# A Nanobody Against a Nuclease A Inhibitor Family Protein

## The site and the starting binder

F7 of the target is a phenylalanine in an exposed loop, next to a patch that is mostly greasy: P6 beside it, L15 on a helix, and I36, P37, V38 and I39 along a strand. The patch has a polar, charged rim, with N19, D24, R26, R31 and D55 all within a binder's reach. A good partner has to satisfy both characters at once.

The target is a nuclease A inhibitor family protein from Chloroflexus, and the sequence may be one domain of it. The binder is a nanobody, a single antibody domain that makes contact mainly through three loops, CDR1, CDR2 and CDR3. Residues are counted straight along each chain, not by an antibody numbering scheme.

Target sequence: MAMPEPFSPAATAALAAFNAATGDLRMPSERDHPFIPVILGMITLSPQTVAQALDIPRNTPVSVQSFEHFFAPLTTRQPWHTTDDLPTLVGFAGLRDTLAASLRDPVVYRFGEGTVTVLIIGYLDDGTIAGVQTKVIET

Starting binder: EVQLVESGGGVVQPGGSLRLSCVASRIDVSIVAMAWYRQTPGNQRDWLATIISGGRTFYADSVKGRFTVSRDNAKNTVYLQMNSLRPEDTALYYCRDEVLLYWGQGTLVTVSS

Computed backbone of the complex, before any changes:
Amino acid sequence: MAMPEPFSPAATAALAAFNAATGDLRMPSERDHPFIPVILGMITLSPQTVAQALDIPRNTPVSVQSFEHFFAPLTTRQPWHTTDDLPTLVGFAGLRDTLAASLRDPVVYRFGEGTVTVLIIGYLDDGTIAGVQTKVIET
Amino acid sequence: EVQLVESGGGVVQPGGSLRLSCVASRIDVSIVAMAWYRQTPGNQRDWLATIISGGRTFYADSVKGRFTVSRDNAKNTVYLQMNSLRPEDTALYYCRDEVLLYWGQGTLVTVSS
């Protein structure tokens, strides 16, 4: 009997790429949080279906953000940035570029208030919904 | 397909310690983020701790300093070391694969005098 694999070839490649690109990156907020790869399977891409897959409670506030708008502040050098900030900017640009190369139609879903769960997700070549999740503490 | 089996729950006095185990099958714990949650009757599952593929760990404020998540890749097992236990830690404890979102069946921890 052949042993089933938990990941398709596309999902296996994506997980490896996302593990490498997320590394030690943390989403900046009052309490930094890692970026964690997710493979959601062959679901319809909507806030409702994603919330259900993640067991996010009904009635949780949701908002949608574009992929470009999410990454713009993370990858833009500001006048107050120093040499110590450059590795983080490069890391976010690498994550952005990896996700853009791996995902079709990427979108950002934001769930909750206070501690916001953020999903940056889209379609792999085989139709699997995948990407990364993180959390942001908003004050 | 993926199976996660928790064990190590039991009855302990306040201030005591327990170590929970989560043995994974058909998924490699070294390449996915693994997490612990707990649930009391009538409530949602609360996130407690996560260990990511690189080995770094993250904790909810309610358990930081008392609970430690760790991993043994050779045994394909994730642990939750729980110290300084309190009656409010009484719950059903679950491990979860945060990549494919599979849950274990849970192990009961009761903290009472």
């Amino acid at each position: 009997m052949a042993m089933p694999e938990p990941f398709s070839p596309a999902a296996t490649a994506a997980l490896a790429a996302f593990n490498a690109a997320t590394g030690d990156l943390r989403m900046p907020s009052e309490r930094d949080h890692p970026f964690i790869p997710v493979i959601l399977g062959m679901i319809t891409l909507s806030p409702q279906t994603v919330a259900q897959a993640l067991d996010i409670p009904r009635n949780t506030p949701v908002s949608v953000q574009s992929f470009e708008h999410f990454f713009a502040p993370l990858t833009t050098r500001q006048p107050w940035h120093t040499t110590d900030d450059l590795p983080t900017l490069v890391g976010f640009a690498g994550l952005r570029d990896t996700l853009a190369a791996s995902l079709r139609d990427p979108v950002v879903y934001r769930f909750g208030e206070g501690t916001v769960t953020v999903l940056i997700i889209g379609y792999l070549d085989d139709g699997t919904i995948a990407g990364v999740q993180t959390k942001v503490i908003e004050t | 397909e993926v199976q996660l089996v928790e064990s190590g729950g039991g009855v302990v006095q306040p201030g005591g310690s327990l170590r929970l185990s989560c043995v994974a099958s058909r998924i490699d714990v070294s390449i996915v983020a693994m997490a612990w949650y707990r649930q009391t009757p009538g409530n949602q599952r609360d996130w407690l701790a996560t260990i990511i593929s690189g080995g770094r760990t993250f904790y909810a404020d309610s358990v930081k300093g008392r609970f430690t998540v760790s991993r043994d890749n050779a045994k394909n097992t994730v642990y939750l070391q729980m110290n300084s236990l309190r009656p409010e830690d009484t719950a059903l404890y679950y491990c979860r694969d945060e990549v494919l979102l599979y849950w274990g069946q849970g192990t009961l921890v009761t903290v009472s005098s």

The structures and the outcomes below were all computed; nobody has measured this binding in a laboratory.

In the starting model, CDR3 did much of the work. The binder's V99 paired backbone to backbone with the target's I39 and packed against its greasy neighbors, L100 covered P6, F7 and I39, and L101 sat on L40, A53 and L54. The binder's R96 formed a salt bridge with D55. CDR1 placed I31 on L15, and CDR2 reached P34, N19 and D24. Changes were then tried one at a time, each on the working design, meaning the best version so far.

## CDR1 and CDR2 beside the greasy patch

The first step was V32R, in CDR1. V32 was a small, greasy residue that only grazed the target's F7 and L15. With arginine there, the design scored far below the starting binder, so V32 was kept. The model no longer settled on a reliable placement for R32. A likely reason is that a long, charged side chain is a poor neighbor for two greasy residues.

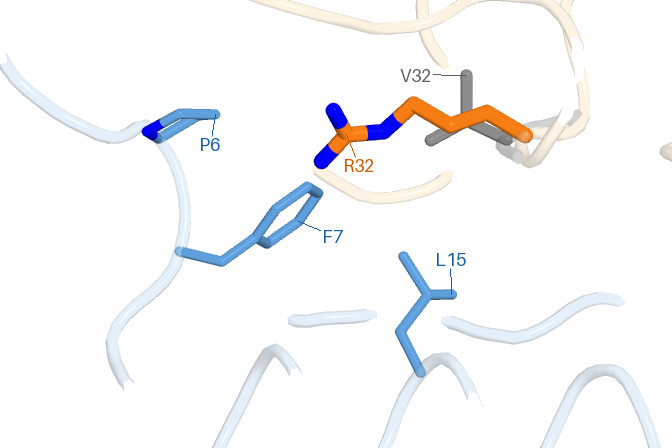
V32R beside the target's P6, F7 and L15, with the variant laid onto the earlier design's pose; the old side chain is gray, the new one orange and the target's residues blue. Throughout, dashed lines are the polar contacts of just the one model drawn; the text goes by what most predictions agree on, which may be fewer bonds.

Next came T50V, in CDR2. T50 had little more than a glancing contact with the target's I36. Predicted binding was improved, and V50 was carried forward into the working design. The valine now packed against I36. Nearby in CDR3, the binder's R96 exchanged its salt bridge with D55 for a side-chain hydrogen bond to the backbone of L54, while L101 gained V38 and lost A53. Valine is close to threonine in size but has no hydroxyl, which probably suits a greasy neighbor like I36 better.

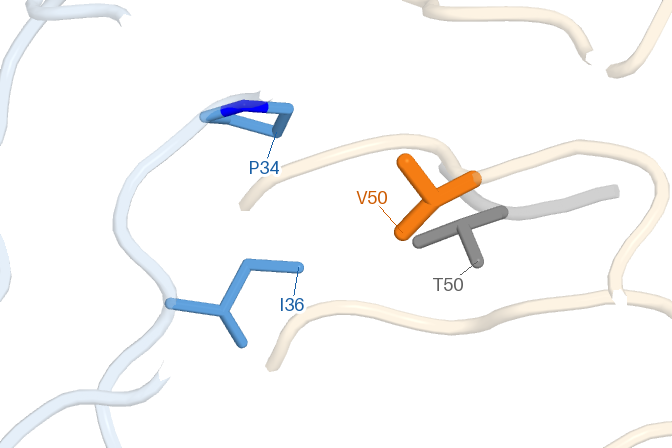
T50V beside the target's P34 and I36.

## CDR3 over F7 and beside Q133

The third step, L100Y, changed the CDR3 residue that already packed on the target's P6, F7 and I39. The tyrosine version scored above the working design and replaced it. Y100 held all three of those contacts and added L15. Around it, the binder's V2 picked up F7, I52 picked up I36 and L101 regained A53, while V99 let go of V38. The larger aromatic ring probably covers more of this greasy surface than leucine could.

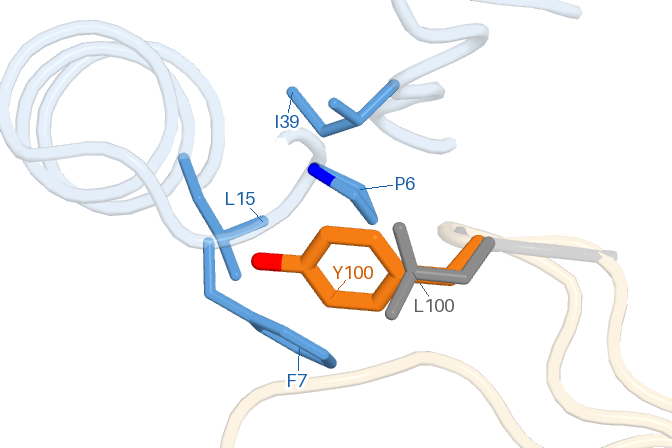
L100Y beside the target's P6, F7, L15 and I39.

Two residues earlier in the same loop, E98G was tried. The binder's E98 made a hydrogen bond to the target's Q133 through its backbone, and its side chain had no listed contact with the target. Predicted binding was greatly reduced, and E98 stayed. No dependable placement emerged for G98. The contacts do not explain so large a drop, since the lost side chain was not seen touching the target.

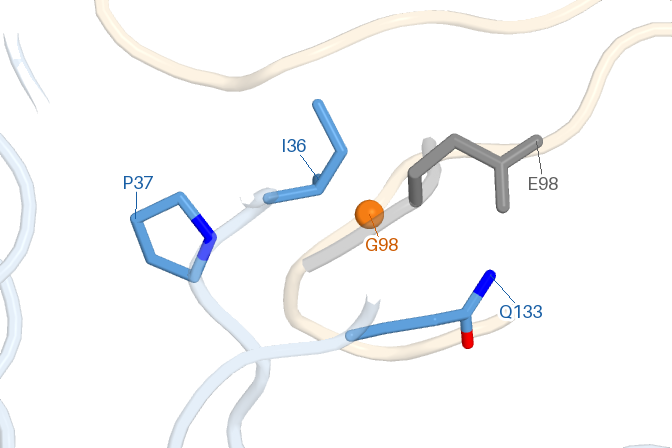
E98G beside the target's I36, P37 and Q133.

## CDR2 along the R26 to P34 loops and N19

Attention moved to F58L, in CDR2. The binder's F58 packed on the target's R26 and P34. Predicted binding was essentially unchanged, so the working design kept its phenylalanine. L58 rested on H33 instead, while the binder's W47 lost its own contact with H33 and D61 no longer packed on R31. One modest set of contacts seems to have replaced another, which would fit the level result.

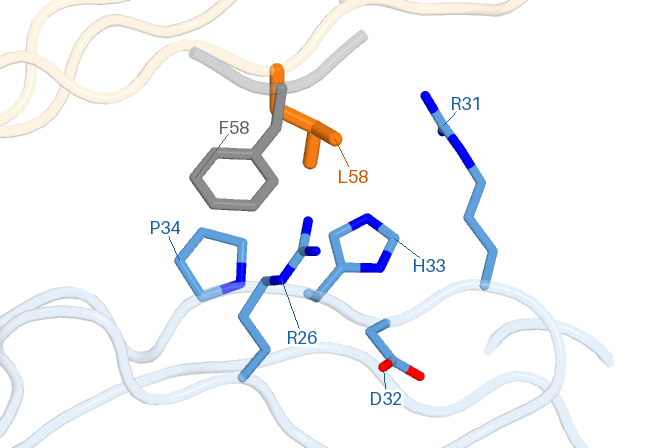
F58L beside the target's R26, R31, D32, H33 and P34.

I52Y followed, also in CDR2. I52 was a greasy residue lying against the target's P34 and I36. The tyrosine variant fell far below the working design, and I52 was retained. Y52 still packed on P34, and its side chain formed hydrogen bonds to T22 and to the backbone of G23 and F35. V99 also regained V38. Against that, Y52 lost I36, W47 lost H33 and D61 lost its packing on R31. The new hydrogen bonds apparently did not repay the loss of a compact, greasy fit at I36.

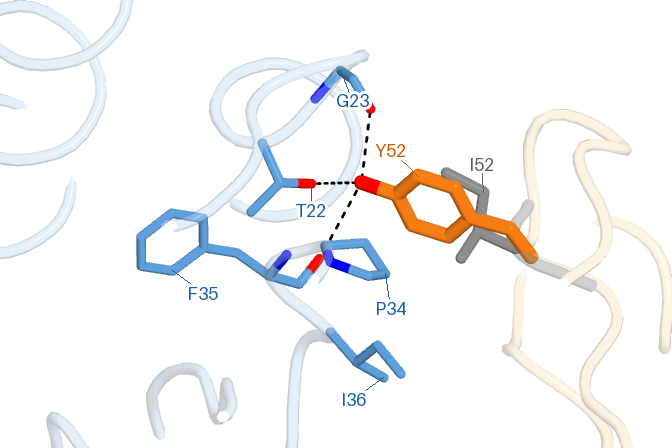
I52Y beside the target's T22, G23, P34, F35 and I36.

Position 58 was then revisited with F58M, again starting from the phenylalanine that packed on R26 and P34. This version scored about level with the working design, which was left as it was. M58 moved to H33, and W47 gave up its contact there. As methionine is also greasy, the position may simply accept several side chains of that kind.

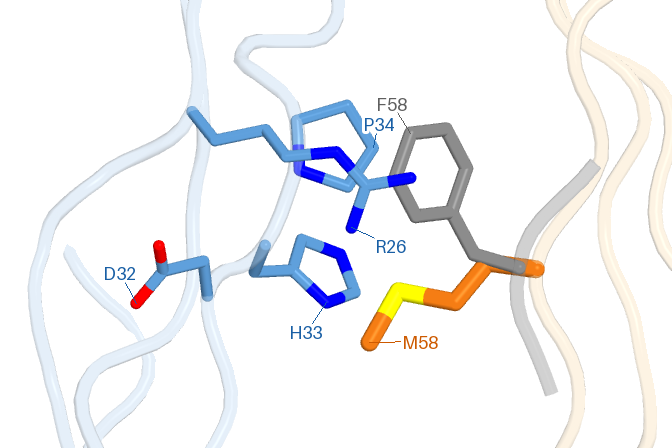
F58M beside the target's R26, D32, H33 and P34.

S53Y came next, at a CDR2 residue whose short side chain made a hydrogen bond to the target's N19. The change improved predicted binding, and Y53 joined the working design. The tyrosine packed against N19 in place of the serine's hydrogen bond, and D61 lost its packing on R31. A broad ring can cover more of N19 than a small serine, which is a plausible source of the gain.

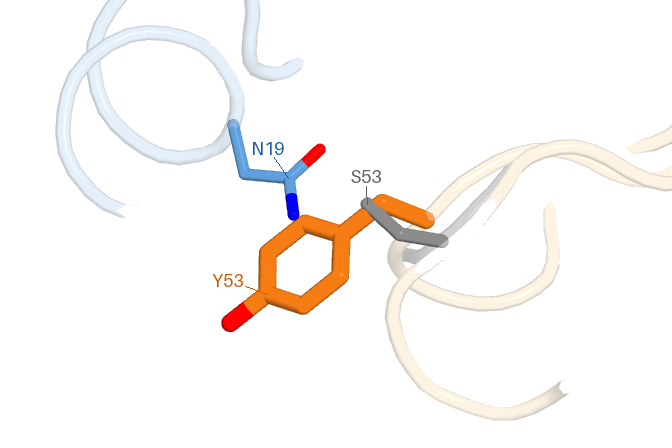
S53Y beside the target's N19.

## CDR3 along the I39 strand

With Y100 in place, Y100W tested a still larger aromatic ring against the target's P6, F7, L15 and I39. It scored about the same as the working design, so the tyrosine stayed. W100 kept F7, L15 and I39 but traded P6 for A11. The binder's I27 gained F7, and D61 packed on R31 again. Both side chains offer a large aromatic surface, which may be why neither pulled ahead.

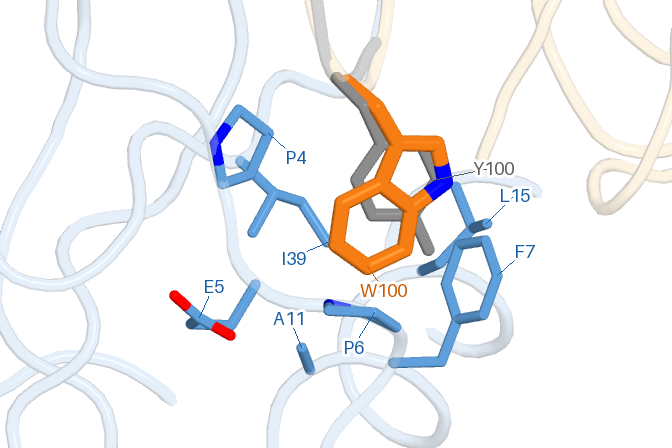
Y100W beside the target's P4, E5, P6, F7, A11, L15 and I39.

The neighboring residue was changed in L101G. L101 packed on the target's V38, A53 and L54. Glycine scored below the working design, a clear loss though not an extreme one, and L101 was kept. G101 had no steady contact with the target. The simplest reading is that a greasy anchor had been removed and nothing took its place.

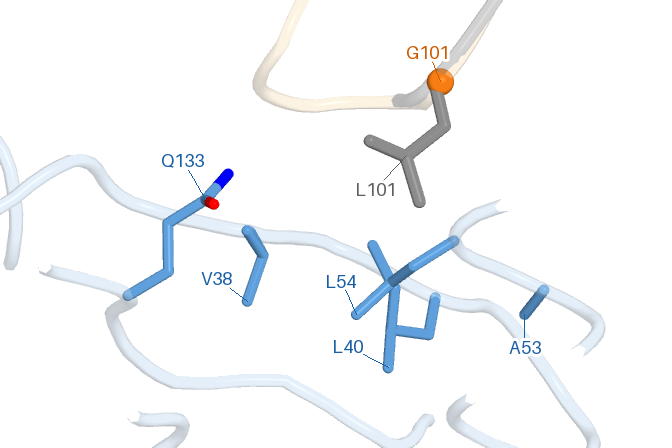
L101G beside the target's V38, L40, A53, L54 and Q133.

V99F then enlarged the CDR3 residue that packed on the target's L15, P37 and I39 while pairing with I39 through its backbone. Predicted binding was much reduced, and V99 remained. F99 kept all of those contacts, the backbone pairing included, and added F7 and V38. The binder as a whole shifted, however. V2 lost F7, and R96 lost its salt bridge with D55, which had returned in the working design. K64 also moved away from the like-charged R31. The extra bulk probably gained local contact at the expense of the overall fit.

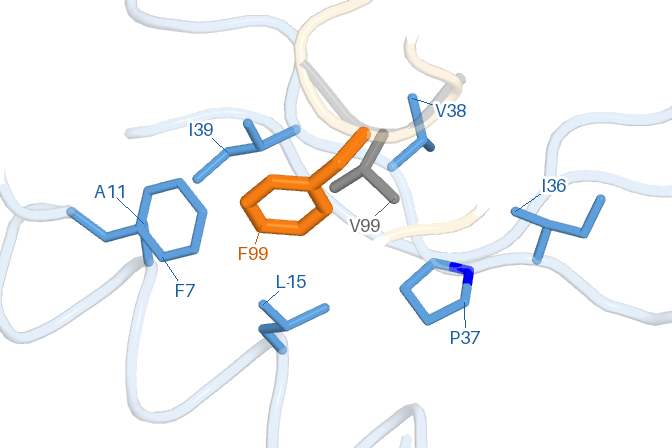
V99F beside the target's F7, A11, L15, I36, P37, V38 and I39.

## CDR1 near L15 and CDR3 near Q133

V32W returned to CDR1, where V32 now brushed only the target's L15. The tryptophan variant scored far below the working design, and valine stayed. W32 did pack on both F7 and L15, and D61 packed on R31. Elsewhere V2 lost F7, Y100 lost L15 and R96 lost its salt bridge with D55. A side chain this large may crowd out neighbors that were already using the same patch.

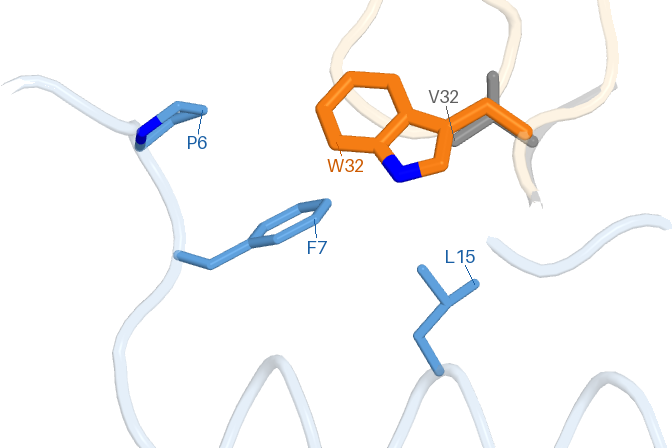
V32W beside the target's P6, F7 and L15.

E98F went back to the residue whose backbone bonded to the target's Q133. Predicted binding was again far reduced, and E98 was kept. F98 preserved that backbone hydrogen bond and even packed on I36. Q44 lost P57, W47 lost H33, and K64 was no longer close to R31. These losses look modest beside the size of the drop, so the contacts explain it only in part.

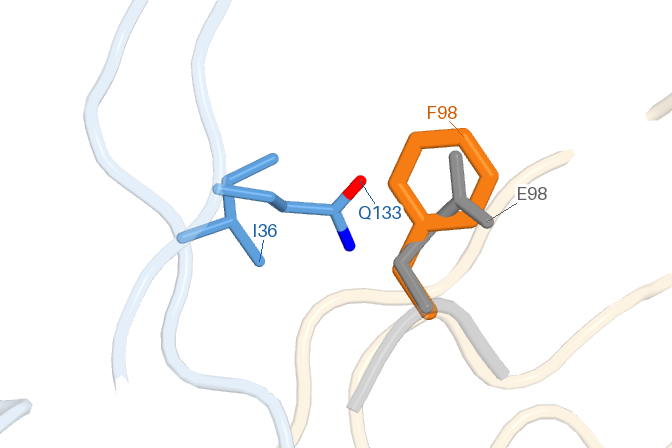
E98F beside the target's I36 and Q133.

I31D replaced a greasy CDR1 residue that packed on the target's L15 and made a backbone hydrogen bond to N19. The aspartate version scored below the working design, so I31 stayed. D31 kept the backbone bond but lost L15. R56 gained packing on R26, while Q44 lost P57, W47 lost H33 and R96 lost its hydrogen bond to the backbone of L54. A charged group is a poor match for L15, which probably accounts for part of the loss.

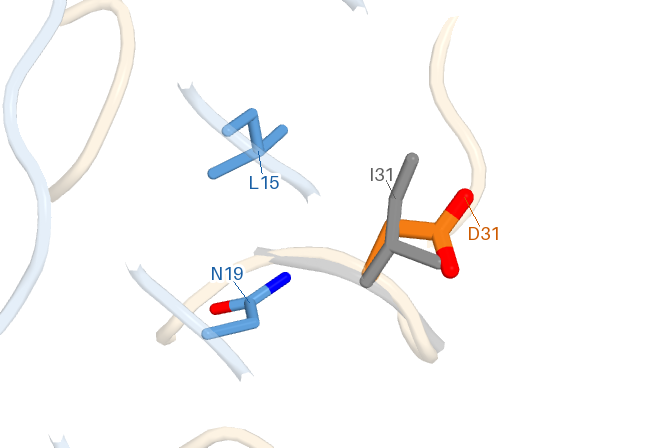
I31D beside the target's L15 and N19.

E98H put a ringed, more polar side chain at the position that met Q133 through its backbone. The result was far below the working design, and the glutamate held its place. The model gave H98 no trustworthy placement, so there are no new contacts from which to argue a cause.

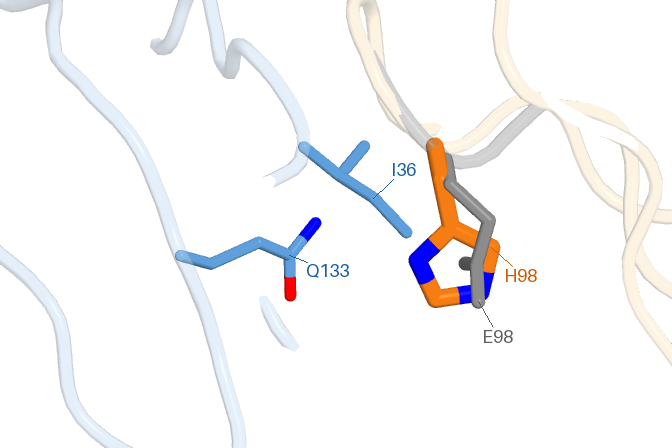
E98H beside the target's I36 and Q133, with the variant laid onto the earlier design's pose.

## The finished design

The best design overall carried three changes from the starting binder: T50V, L100Y and S53Y. Together they placed it far above the start in predicted binding, and its interface was modelled with confidence.

Final binder: EVQLVESGGGVVQPGGSLRLSCVASRIDVSIVAMAWYRQTPGNQRDWLAVIIYGGRTFYADSVKGRFTVSRDNAKNTVYLQMNSLRPEDTALYYCRDEVYLYWGQGTLVTVSS

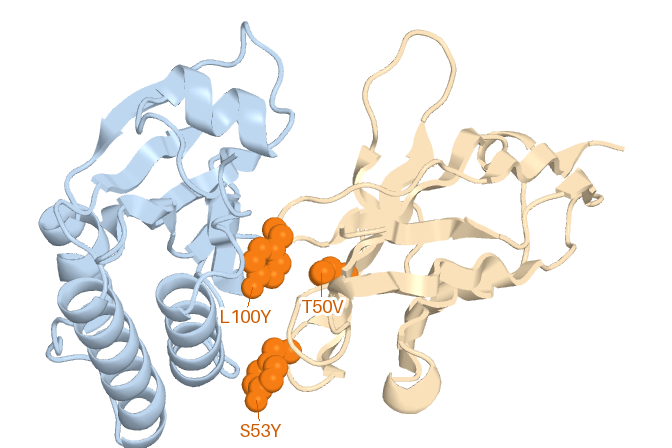
The whole final complex, with the target pale blue, the binder pale orange and the side chains that differ from the start shown as orange spheres.

## What this target wants from a binder

The predictions favor a greasy CDR3 laid along the target's I39 strand. Position 99 does best with a compact valine that pairs with I39 through its backbone; the one larger residue tried there shifted the binder. Position 100 wants a large aromatic side chain over F7, L15 and I39, and tyrosine and tryptophan look equally good. Position 101 wants a greasy side chain against V38, A53 and L54, not glycine.

In CDR2, the predictions favor valine at 50 and isoleucine at 52, both against I36, and tyrosine at 53 against N19. Position 58 is forgiving, with phenylalanine, leucine and methionine all about equal. In CDR1, they favor a greasy residue at 31 for L15 and a small one at 32, where both arginine and tryptophan did badly.

Position 98 is best left as glutamate. Glycine, phenylalanine and histidine all fell far behind, and the loss of its negative charge is one thing they share, but no contact with the target shows why that should matter. R96, which reaches D55 and the backbone of L54, also looks useful, though it was never changed itself.

The main things to avoid are charge beside L15 and F7, and extra bulk where the fit is already close. A new contact is not enough if it disturbs the others: F99, W32 and F98 all gained contacts and were still predicted to bind far less well.